Scientist: The target is the J domain of diphthamide biosynthesis protein 4 from Yarrowia lipolytica: NHYTILGLSEPPHVPELTSADLKTAYKQALLKNHPDKLQEREAYTGSVQITAITTAYACLSNSKLKKEYDLSL

The starting antibody Fv is: VH: QVQLVQSGAEVKKPGASVKVSCKASGYTFTDYYMHWVRQAPGQGLEWMGYINPNSGRTSYHQNFKDRVTMTRDTSISTAYMELSRLRSDDTAVYYCARDKIPYSPIGFMDIWGQGTTVTVSS VL: DIVMSQSPSSLSASVGDRVTITCKSSQSGPESSALAVLIAWYQQKPGKSPKLLIYWGDDRESGVPDRFSGSGSGTDFTLTISSLQPEDFATYYCQQTLTGITFGQGTKLEIK

Predicted structure:
Amino acid sequence: NHYTILGLSEPPHVPELTSADLKTAYKQALLKNHPDKLQEREAYTGSVQITAITTAYACLSNSKLKKEYDLSL
Amino acid sequence: QVQLVQSGAEVKKPGASVKVSCKASGYTFTDYYMHWVRQAPGQGLEWMGYINPNSGRTSYHQNFKDRVTMTRDTSISTAYMELSRLRSDDTAVYYCARDKIPYSPIGFMDIWGQGTTVTVSS
Amino acid sequence: DIVMSQSPSSLSASVGDRVTITCKSSQSGPESSALAVLIAWYQQKPGKSPKLLIYWGDDRESGVPDRFSGSGSGTDFTLTISSLQPEDFATYYCQQTLTGITFGQGTKLEIK
Repeated sequence: NHYTILGLSEPPHVPELTSADLKTAYKQALLKNHPDKLQEREAYTGSVQITAITTAYACLSNSKLKKEYDLSL
Repeated sequence: QVQLVQSGAEVKKPGASVKVSCKASGYTFTDYYMHWVRQAPGQGLEWMGYINPNSGRTSYHQNFKDRVTMTRDTSISTAYMELSRLRSDDTAVYYCARDKIPYSPIGFMDIWGQGTTVTVSS
Repeated sequence: DIVMSQSPSSLSASVGDRVTITCKSSQSGPESSALAVLIAWYQQKPGKSPKLLIYWGDDRESGVPDRFSGSGSGTDFTLTISSLQPEDFATYYCQQTLTGITFGQGTKLEIK
């Protein structure tokens, strides 16, 4: 799900998530999962695609989308 | 002192090739990706590709992948960009630029070479 | 490729003015906020190499005066100079790095 894609705990176990914490998690996910970096070090099963990372951030950084997403968990 | 020093200006005829060098100093050459960016006279910036100087792996923009080769020599901390089958619209200043983030080609370029003018004319 | 469209193409302003340069991506929809973190801004003076001003959307590069700031909202990303100085005349470029790397076409800033 979007939280685990960004390396975050899911809502029942997450204290209040600030915009700064979310942005930091997003930056780290982008740096860890850059396609050329994965190719260079041989990809592991379960590597995260950049599109999944950007979709997770777009959802969780929008308060309305995040509310609806959290209700679906 | 972190710097990138490029080779001098080149004048070429259509159909020829040019190879531009970019010597790094003041930092660990193999820890940072190197980008190449060009700028035609009076125009904006055009990204051409990058090289991982540690592994030699490259990624080229689609517009150049048939004609560009990026290489490096780690023993002298030098990156190279070679562009073949030159045309008059390849006339530009060619820059090397270091990626700011070590071990990642994220694309934020904090240190730039002085530029190498390549003129392609009949 | 994601196209980055800058506006205005050129601009004249006086010392002390607040200046805003806008960069609009061809990427639309909710992914626009994801792109904002992958925006950089560069300054280029005539005959010189580009200089990084802003990266990660709003982080200021070391040595860049605090009058320069970056922001993004929806599909628009902006560079703001809060109080223009004579040394700020230059051409400014935005850059995206979400998919490949593309630059805006540039905004030439002239000081009256």

Where do they meet?

Colleague: On a mostly helical surface. These structures and binding effects are predictions, so they may be mistaken. Numbering is sequential along each chain; antibody residues carry VH or VL, and unprefixed residues are the target's.

VH CDR-H1 and CDR-H2 face the acidic Asp36 and Glu40, while CDR-H3 covers Leu31 and the loop residue His34. VL CDR-L1 lies against Lys23, Tyr26, Leu30, Thr54 and Tyr57. In CDR-L2, VL Asp58 and VL Asp59 form salt bridges with Lys23 and Lys27, respectively.

Scientist: Take that design as the incumbent, the best so far. What does VH Tyr33 to Asn do?

Colleague: It is predicted to leave binding about the same. This CDR-H1 position gives up its hydrogen bond to Glu40 and only grazes Asp36. VH Arg57 gains a salt bridge with Asp36, which may compensate.

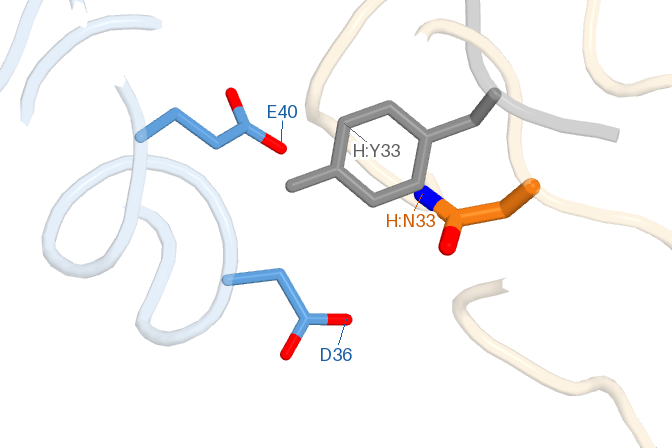
VH Tyr33 to Asn, with the old side chain gray, the new one orange, and target Asp36 and Glu40 blue. The close-ups each come from a single predicted structure, whose polar contacts are dashed; a bond that most other predictions lack is treated as absent in the text.

Scientist: How about VH Tyr50 to Ile with VL Pro30 to Trp?

Colleague: The predicted effect is neutral. Isoleucine cannot keep the tyrosine's hydrogen bond from CDR-H2 to Asp36, though VH Pro105 gains contact there. In CDR-L1, the tryptophan merely exchanges a faint contact with Ala58 for one with Thr54.

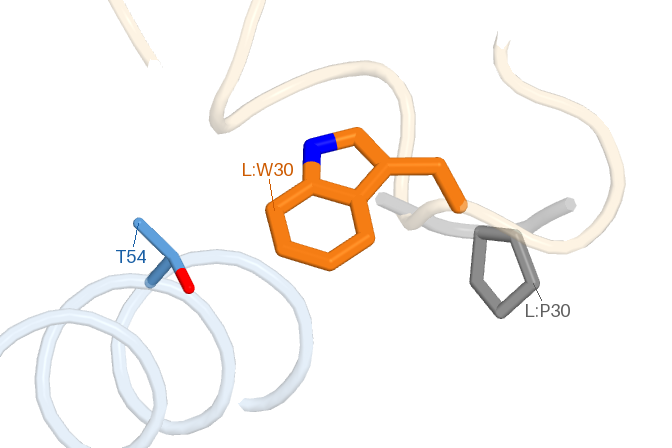
VL Pro30 to Trp near target Thr54, with the old binder overlaid on the new pose.

Scientist: And VH Asn52 to Lys with VH Tyr103 to Trp?

Colleague: Little change in affinity is expected. The lysine in CDR-H2 loses the asparagine's hydrogen bond to Glu40, perhaps offset by a salt bridge from VH Arg57 to Asp36. In CDR-H3, either aromatic ring only brushes Lys37.

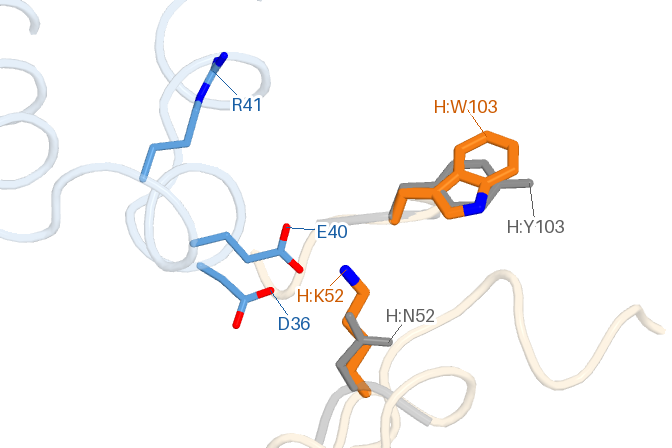
VH Asn52 to Lys and VH Tyr103 to Trp, with target Asp36, Glu40 and Arg41.

Scientist: What about VH Tyr103 to Phe alone?

Colleague: It is predicted to be tolerated, without a gain. Contact with Lys37 stays marginal, suggesting that the hydroxyl contributes little. Elsewhere, CDR-L1 adds packing against Tyr26 and Thr54, while VH Asn52 loses its hydrogen bond to Glu40.

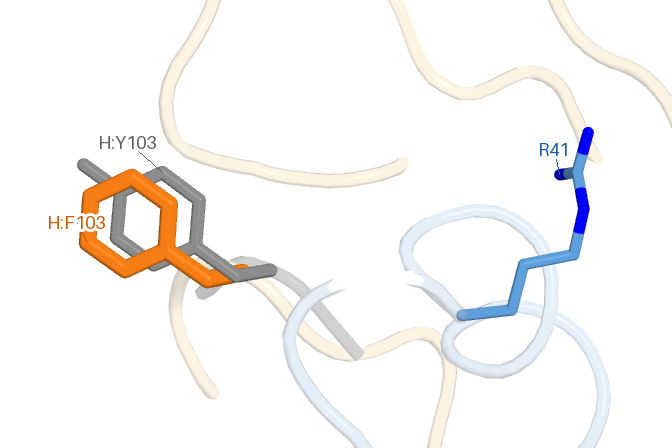
VH Tyr103 to Phe, with target Arg41.

Scientist: What happens with VL Ile101 to Ala, in CDR-L3?

Colleague: Predicted binding holds level. Neither side chain makes lasting contact with the target, which probably explains the tolerance, although the backbone hydrogen bond between VL Trp56 and Lys23 disappears.

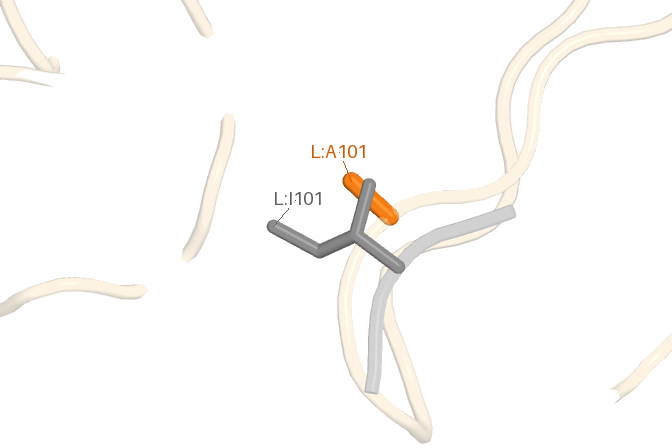
VL Ile101 to Ala, with no target residue near enough to draw.

Scientist: Suppose a mutant combines VL Ala34 to Thr and VL Asp58 to Pro.

Colleague: That is expected to reduce affinity. The threonine in CDR-L1 keeps the backbone hydrogen bond to Tyr26 and adds contacts with Tyr26, Tyr57 and Ala58. The proline, however, removes the salt bridge to Lys23, and VL Trp56 also loses its bond to that lysine. Losing the charge pair is a plausible cause, but neither edit is isolated.

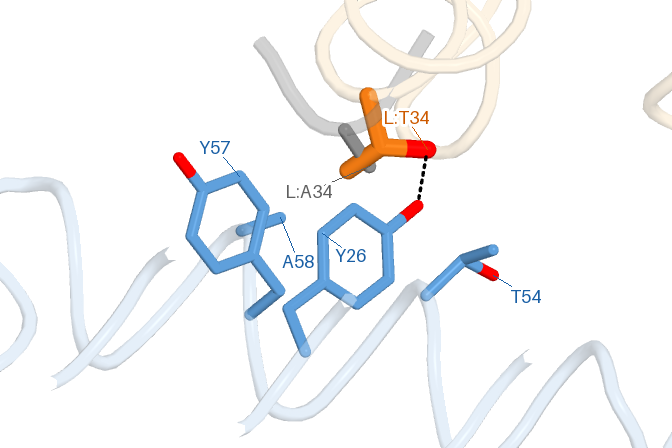
VL Ala34 to Thr among target Tyr26, Thr54, Tyr57 and Ala58.

Scientist: How does VH Ser104 to Phe with VL Ala34 to Lys fare?

Colleague: The pair is predicted to impair binding. In the incumbent, the CDR-H3 serine skims Leu31 and the alanine sits against Tyr26 and Thr54. The mutant cannot be placed reliably on the target, so crowding by the larger side chains is only a guess.

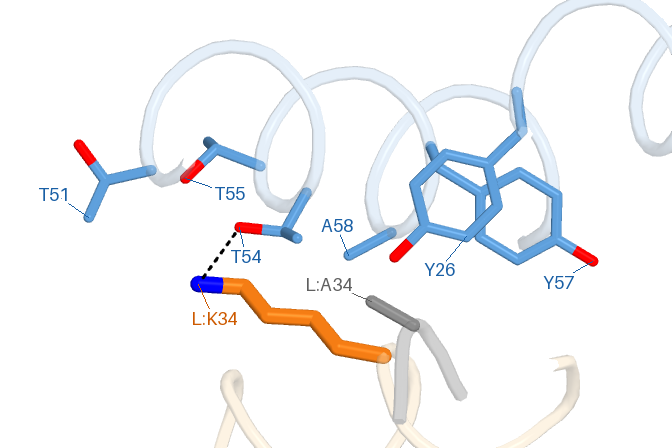
VL Ala34 to Lys, with target Tyr26, Thr51, Thr54, Thr55, Tyr57 and Ala58.

Scientist: And VH Ile101 to Tyr?

Colleague: This edit is predicted to improve binding, and the mutant becomes the incumbent. Both side chains rest on Leu31 from CDR-H3, but a broad ring may cover that hydrophobic residue better. VH Tyr103 also settles against Lys37, while CDR-H2 loses some packing with Asp36 and Glu40.

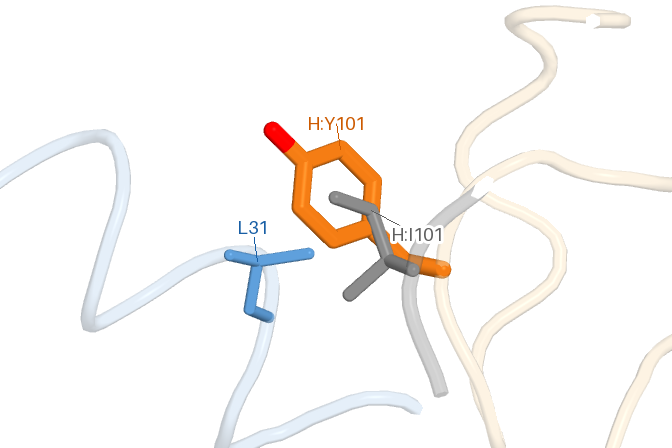
VH Ile101 to Tyr beside target Leu31.

Scientist: On that background, what does VH Tyr33 to Ser do?

Colleague: It is expected to enhance affinity, so it is carried forward too. The incumbent's tyrosine lies against Asp36 and hydrogen-bonds to it, whereas serine hardly reaches it. In exchange, VH Ser104 bonds to the Leu31 backbone, and VH Pro105 gains a backbone hydrogen bond to His34 and contact with Asp36. Removing the ring may let CDR-H3 seat more closely. Asparagine was neutral earlier, though, so the particular residue or the background probably matters.

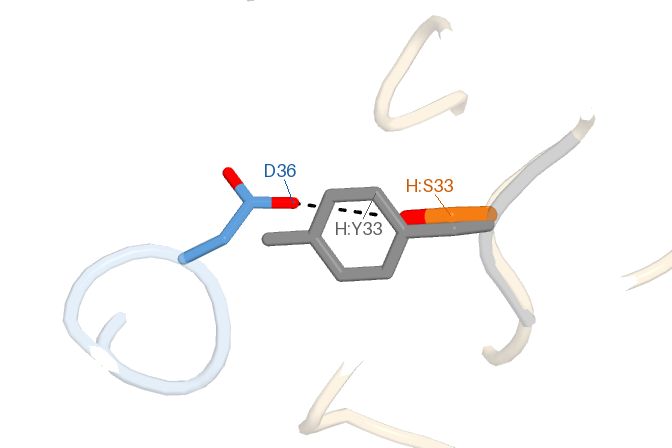
VH Tyr33 to Ser beside target Asp36.

Scientist: What about VH Asn54 to His with VL Ala34 to Phe?

Colleague: That mutant is predicted to be severely damaging. The histidine in CDR-H2 just reaches Glu40, where asparagine has no stable contact. The phenylalanine spreads over Tyr26, Thr54, Tyr57 and Ala58 but loses the backbone hydrogen bond to Tyr26. VL Pro30 also parts from Leu65, VL Leu98 from Thr54, and VH Tyr103 from Lys37. The ring may wedge the surfaces apart, though the histidine could share the blame.

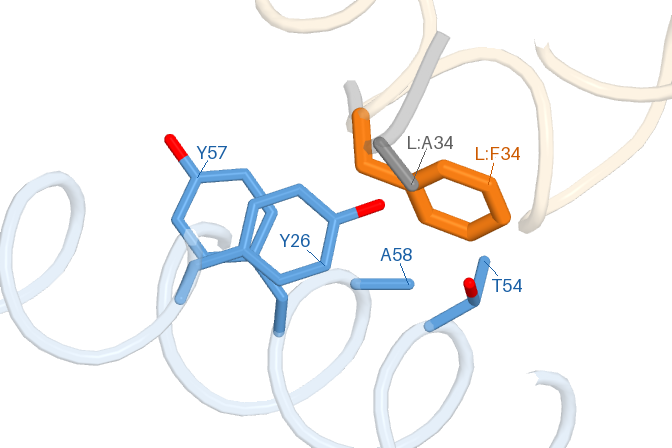
VL Ala34 to Phe among target Tyr26, Thr54, Tyr57 and Ala58.

Scientist: How does VH Tyr50 to Asn compare?

Colleague: Its expected affinity is close to the incumbent's. The tyrosine now has only glancing contact with His34 and Asp36, so little seems lost when the shorter asparagine falls out of reach.

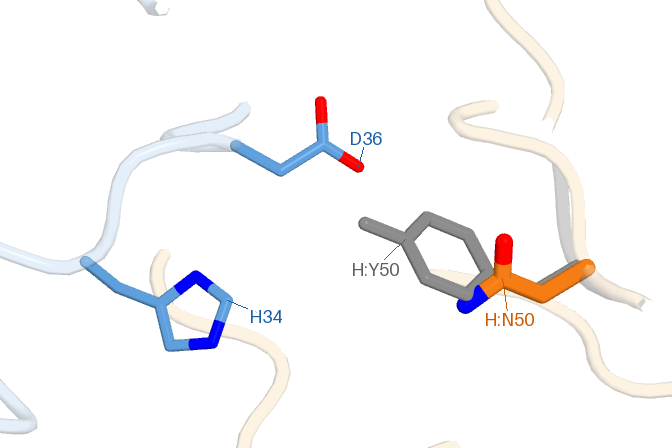
VH Tyr50 to Asn, with target His34 and Asp36.

Scientist: And VH Asn52 to Ser with VL Asp59 to Glu?

Colleague: Together they are predicted to be tolerated, and the incumbent stays. Serine gives up the hydrogen bond that the asparagine now makes to Asp36, while VH Asn54 gains one to Glu40. Glutamate preserves the salt bridge with Lys27, suggesting that either acidic side chain can serve.

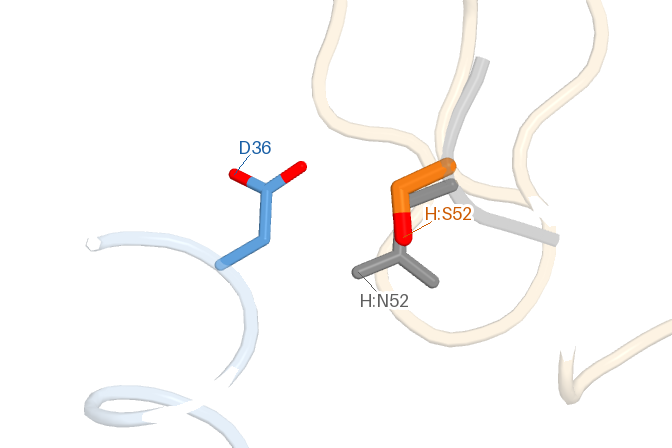
VH Asn52 to Ser near target Asp36.

Scientist: What comes of VH Tyr103 to Glu with VL Glu31 to Met?

Colleague: The predicted effect is positive, and both edits join the incumbent. The new glutamate lies against Lys37 as the tyrosine does, now placing a negative charge near a positive one, though no salt bridge appears. In CDR-L1, methionine trades a hydrogen bond to Thr55 for packing against Thr54. Either charge complementarity or nonpolar contact could help; their contributions cannot be separated.

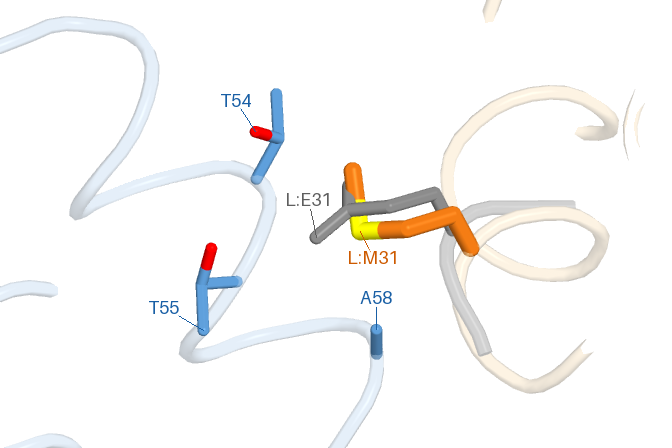
VL Glu31 to Met, with target Thr54, Thr55 and Ala58.

Scientist: What does VH Pro105 to Ser do?

Colleague: No appreciable change in binding is predicted. Serine retains the backbone hydrogen bond from CDR-H3 to His34 and replaces the proline's packing against His34 and Asp36 with a hydrogen bond to Asp36. VH Tyr50 loses the bond it makes to Asp36 in the incumbent, and the exchanges appear to balance.

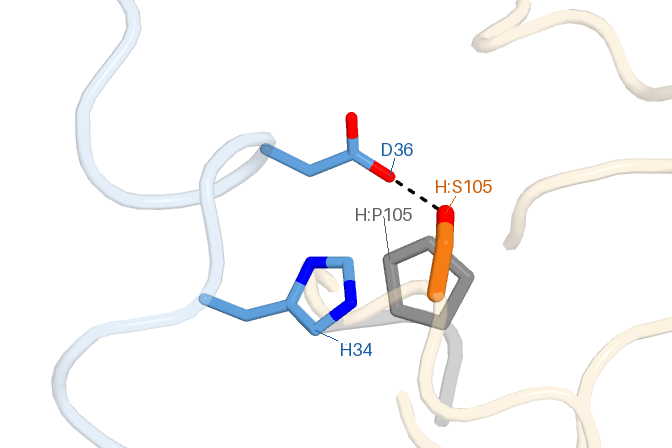
VH Pro105 to Ser beside target His34 and Asp36.

Scientist: And VH Ser104 to Leu with VH Pro105 to His?

Colleague: Here the predicted effect is negative. Leucine still contacts Leu31 and His34 but has no hydroxyl to bond with the Leu31 backbone. Histidine hydrogen-bonds to Asp36, yet the backbone bond to His34 goes, as does contact between VH Ile106 and Leu30. Together, the larger residues probably disturb the loop's close fit.

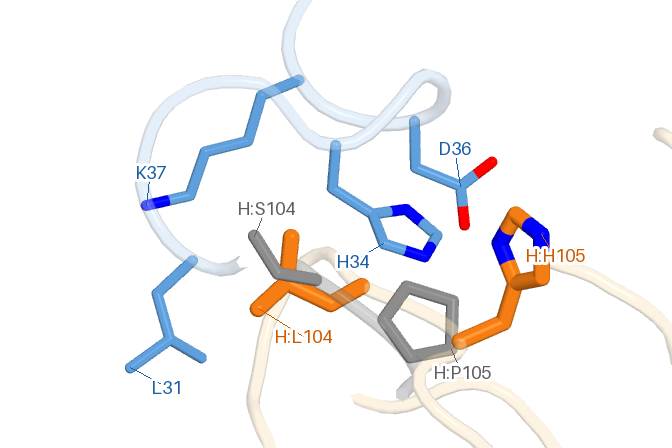
VH Ser104 to Leu and VH Pro105 to His, with target Leu31, His34, Asp36 and Lys37.

Scientist: How about VL Val37 to Gln?

Colleague: It is expected to reduce affinity. The CDR-L1 valine nestles among Lys23, Tyr26, Lys27 and Tyr57. Glutamine adds a hydrogen bond to Lys23 but loses contact with Lys27. Aromatic rings and lysine stems offer a largely nonpolar surface, where the new bond may not repay the cost of burying an amide.

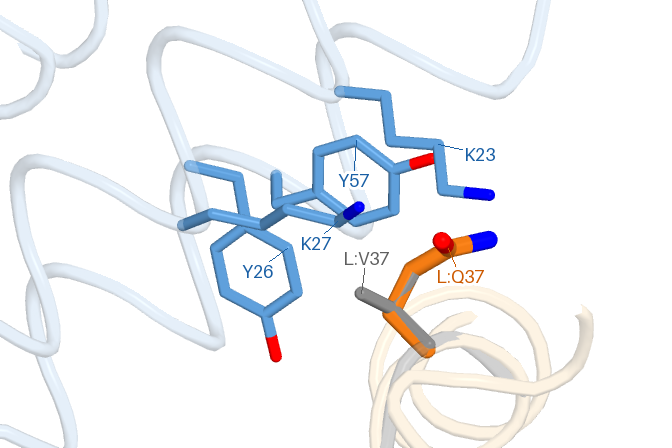
VL Val37 to Gln among target Lys23, Tyr26, Lys27 and Tyr57.

Scientist: What of VH Ser104 to Asn with VL Pro30 to Tyr?

Colleague: This mutant is predicted to impair binding. Asparagine keeps the serine's contacts and adds a bond to the Asn33 backbone, while tyrosine reaches Ala58 as well as Leu65. But the antibody shifts on the target, breaking the hydrogen bonds from VH Tyr50 to Asp36 and VH Pro105 to His34, and separating VH Glu103 from Lys37. Those losses may outweigh the local gains, and either edit could be responsible.

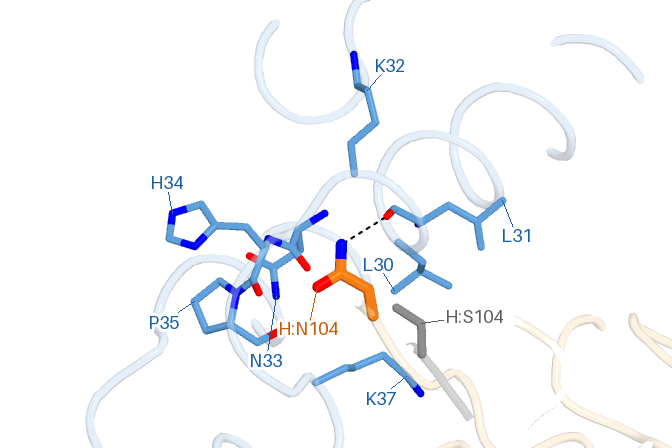
VH Ser104 to Asn, with target residues Leu30 through Pro35, and Lys37.

Scientist: And VL Met31 to Leu?

Colleague: Predicted affinity is essentially unchanged, so the methionine stays. Leucine rests against Thr54 in its place, suggesting that either nonpolar side chain suits this spot.

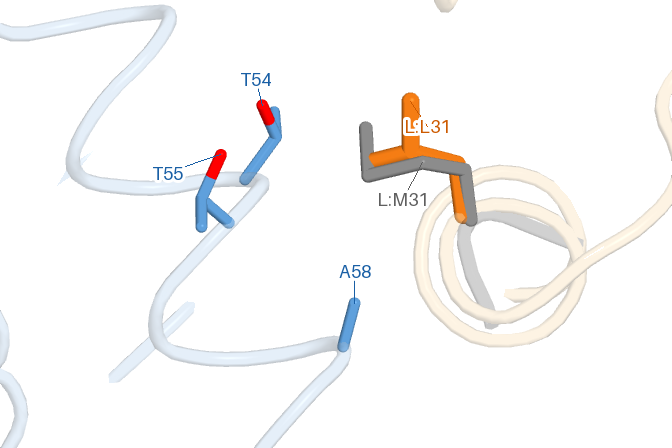
VL Met31 to Leu, with target Thr54, Thr55 and Ala58.

Scientist: Which design is best overall?

Colleague: The one carrying VH Tyr33 to Ser, VH Ile101 to Tyr, VH Tyr103 to Glu and VL Glu31 to Met. It is predicted to bind far better than the start, with moderate confidence in the modelled interface. Its sequence is: VH: QVQLVQSGAEVKKPGASVKVSCKASGYTFTDYSMHWVRQAPGQGLEWMGYINPNSGRTSYHQNFKDRVTMTRDTSISTAYMELSRLRSDDTAVYYCARDKYPESPIGFMDIWGQGTTVTVSS VL: DIVMSQSPSSLSASVGDRVTITCKSSQSGPMSSALAVLIAWYQQKPGKSPKLLIYWGDDRESGVPDRFSGSGSGTDFTLTISSLQPEDFATYYCQQTLTGITFGQGTKLEIK

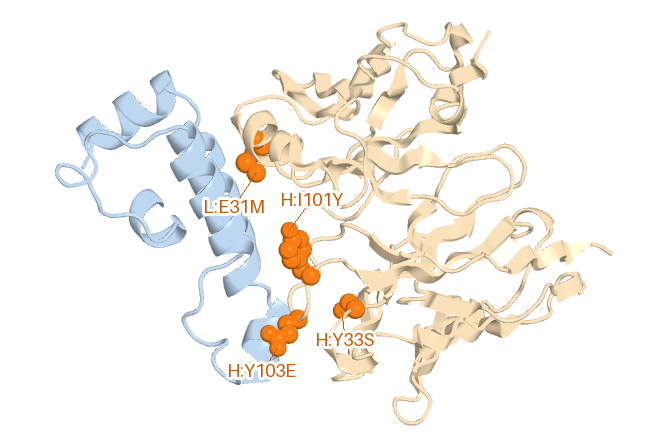
The final complex, with the target pale blue, the binder pale orange, and side chains that differ from the start as orange spheres.

Scientist: So what does this target want from a binder?

Colleague: The predictions favor nonpolar cover for Leu30 and Leu31, supplied by VH Tyr101, VH Ile106, VL Leu38 and VL Trp56, with a compact hydrophobic residue at VL 37. Beside that patch, they favor acidic side chains at VL 58 and VL 59 to pair with Lys23 and Lys27. They also favor a closely seated CDR-H3, with VH Ser104 bonding to the Leu31 backbone, proline or serine at VH 105 holding His34, and serine at VH 33. Glutamate at VH 103 together with methionine or leucine at VL 31 does well. CDR-H2 supplies polar partners for Asp36, Gln39 and Glu40, although VH 50 and VH 52 tolerate substitution.

The predictions argue against glutamine at VL 37 and against enlarging VL Ala34 or VH Ser104. Every mutant with a bigger residue at either of those small positions fares worse, though each also carries another edit. Extra contacts appear to be a poor trade when they cost the backbone hydrogen bonds at Tyr26, Leu31 or His34, or the salt bridge to Lys23.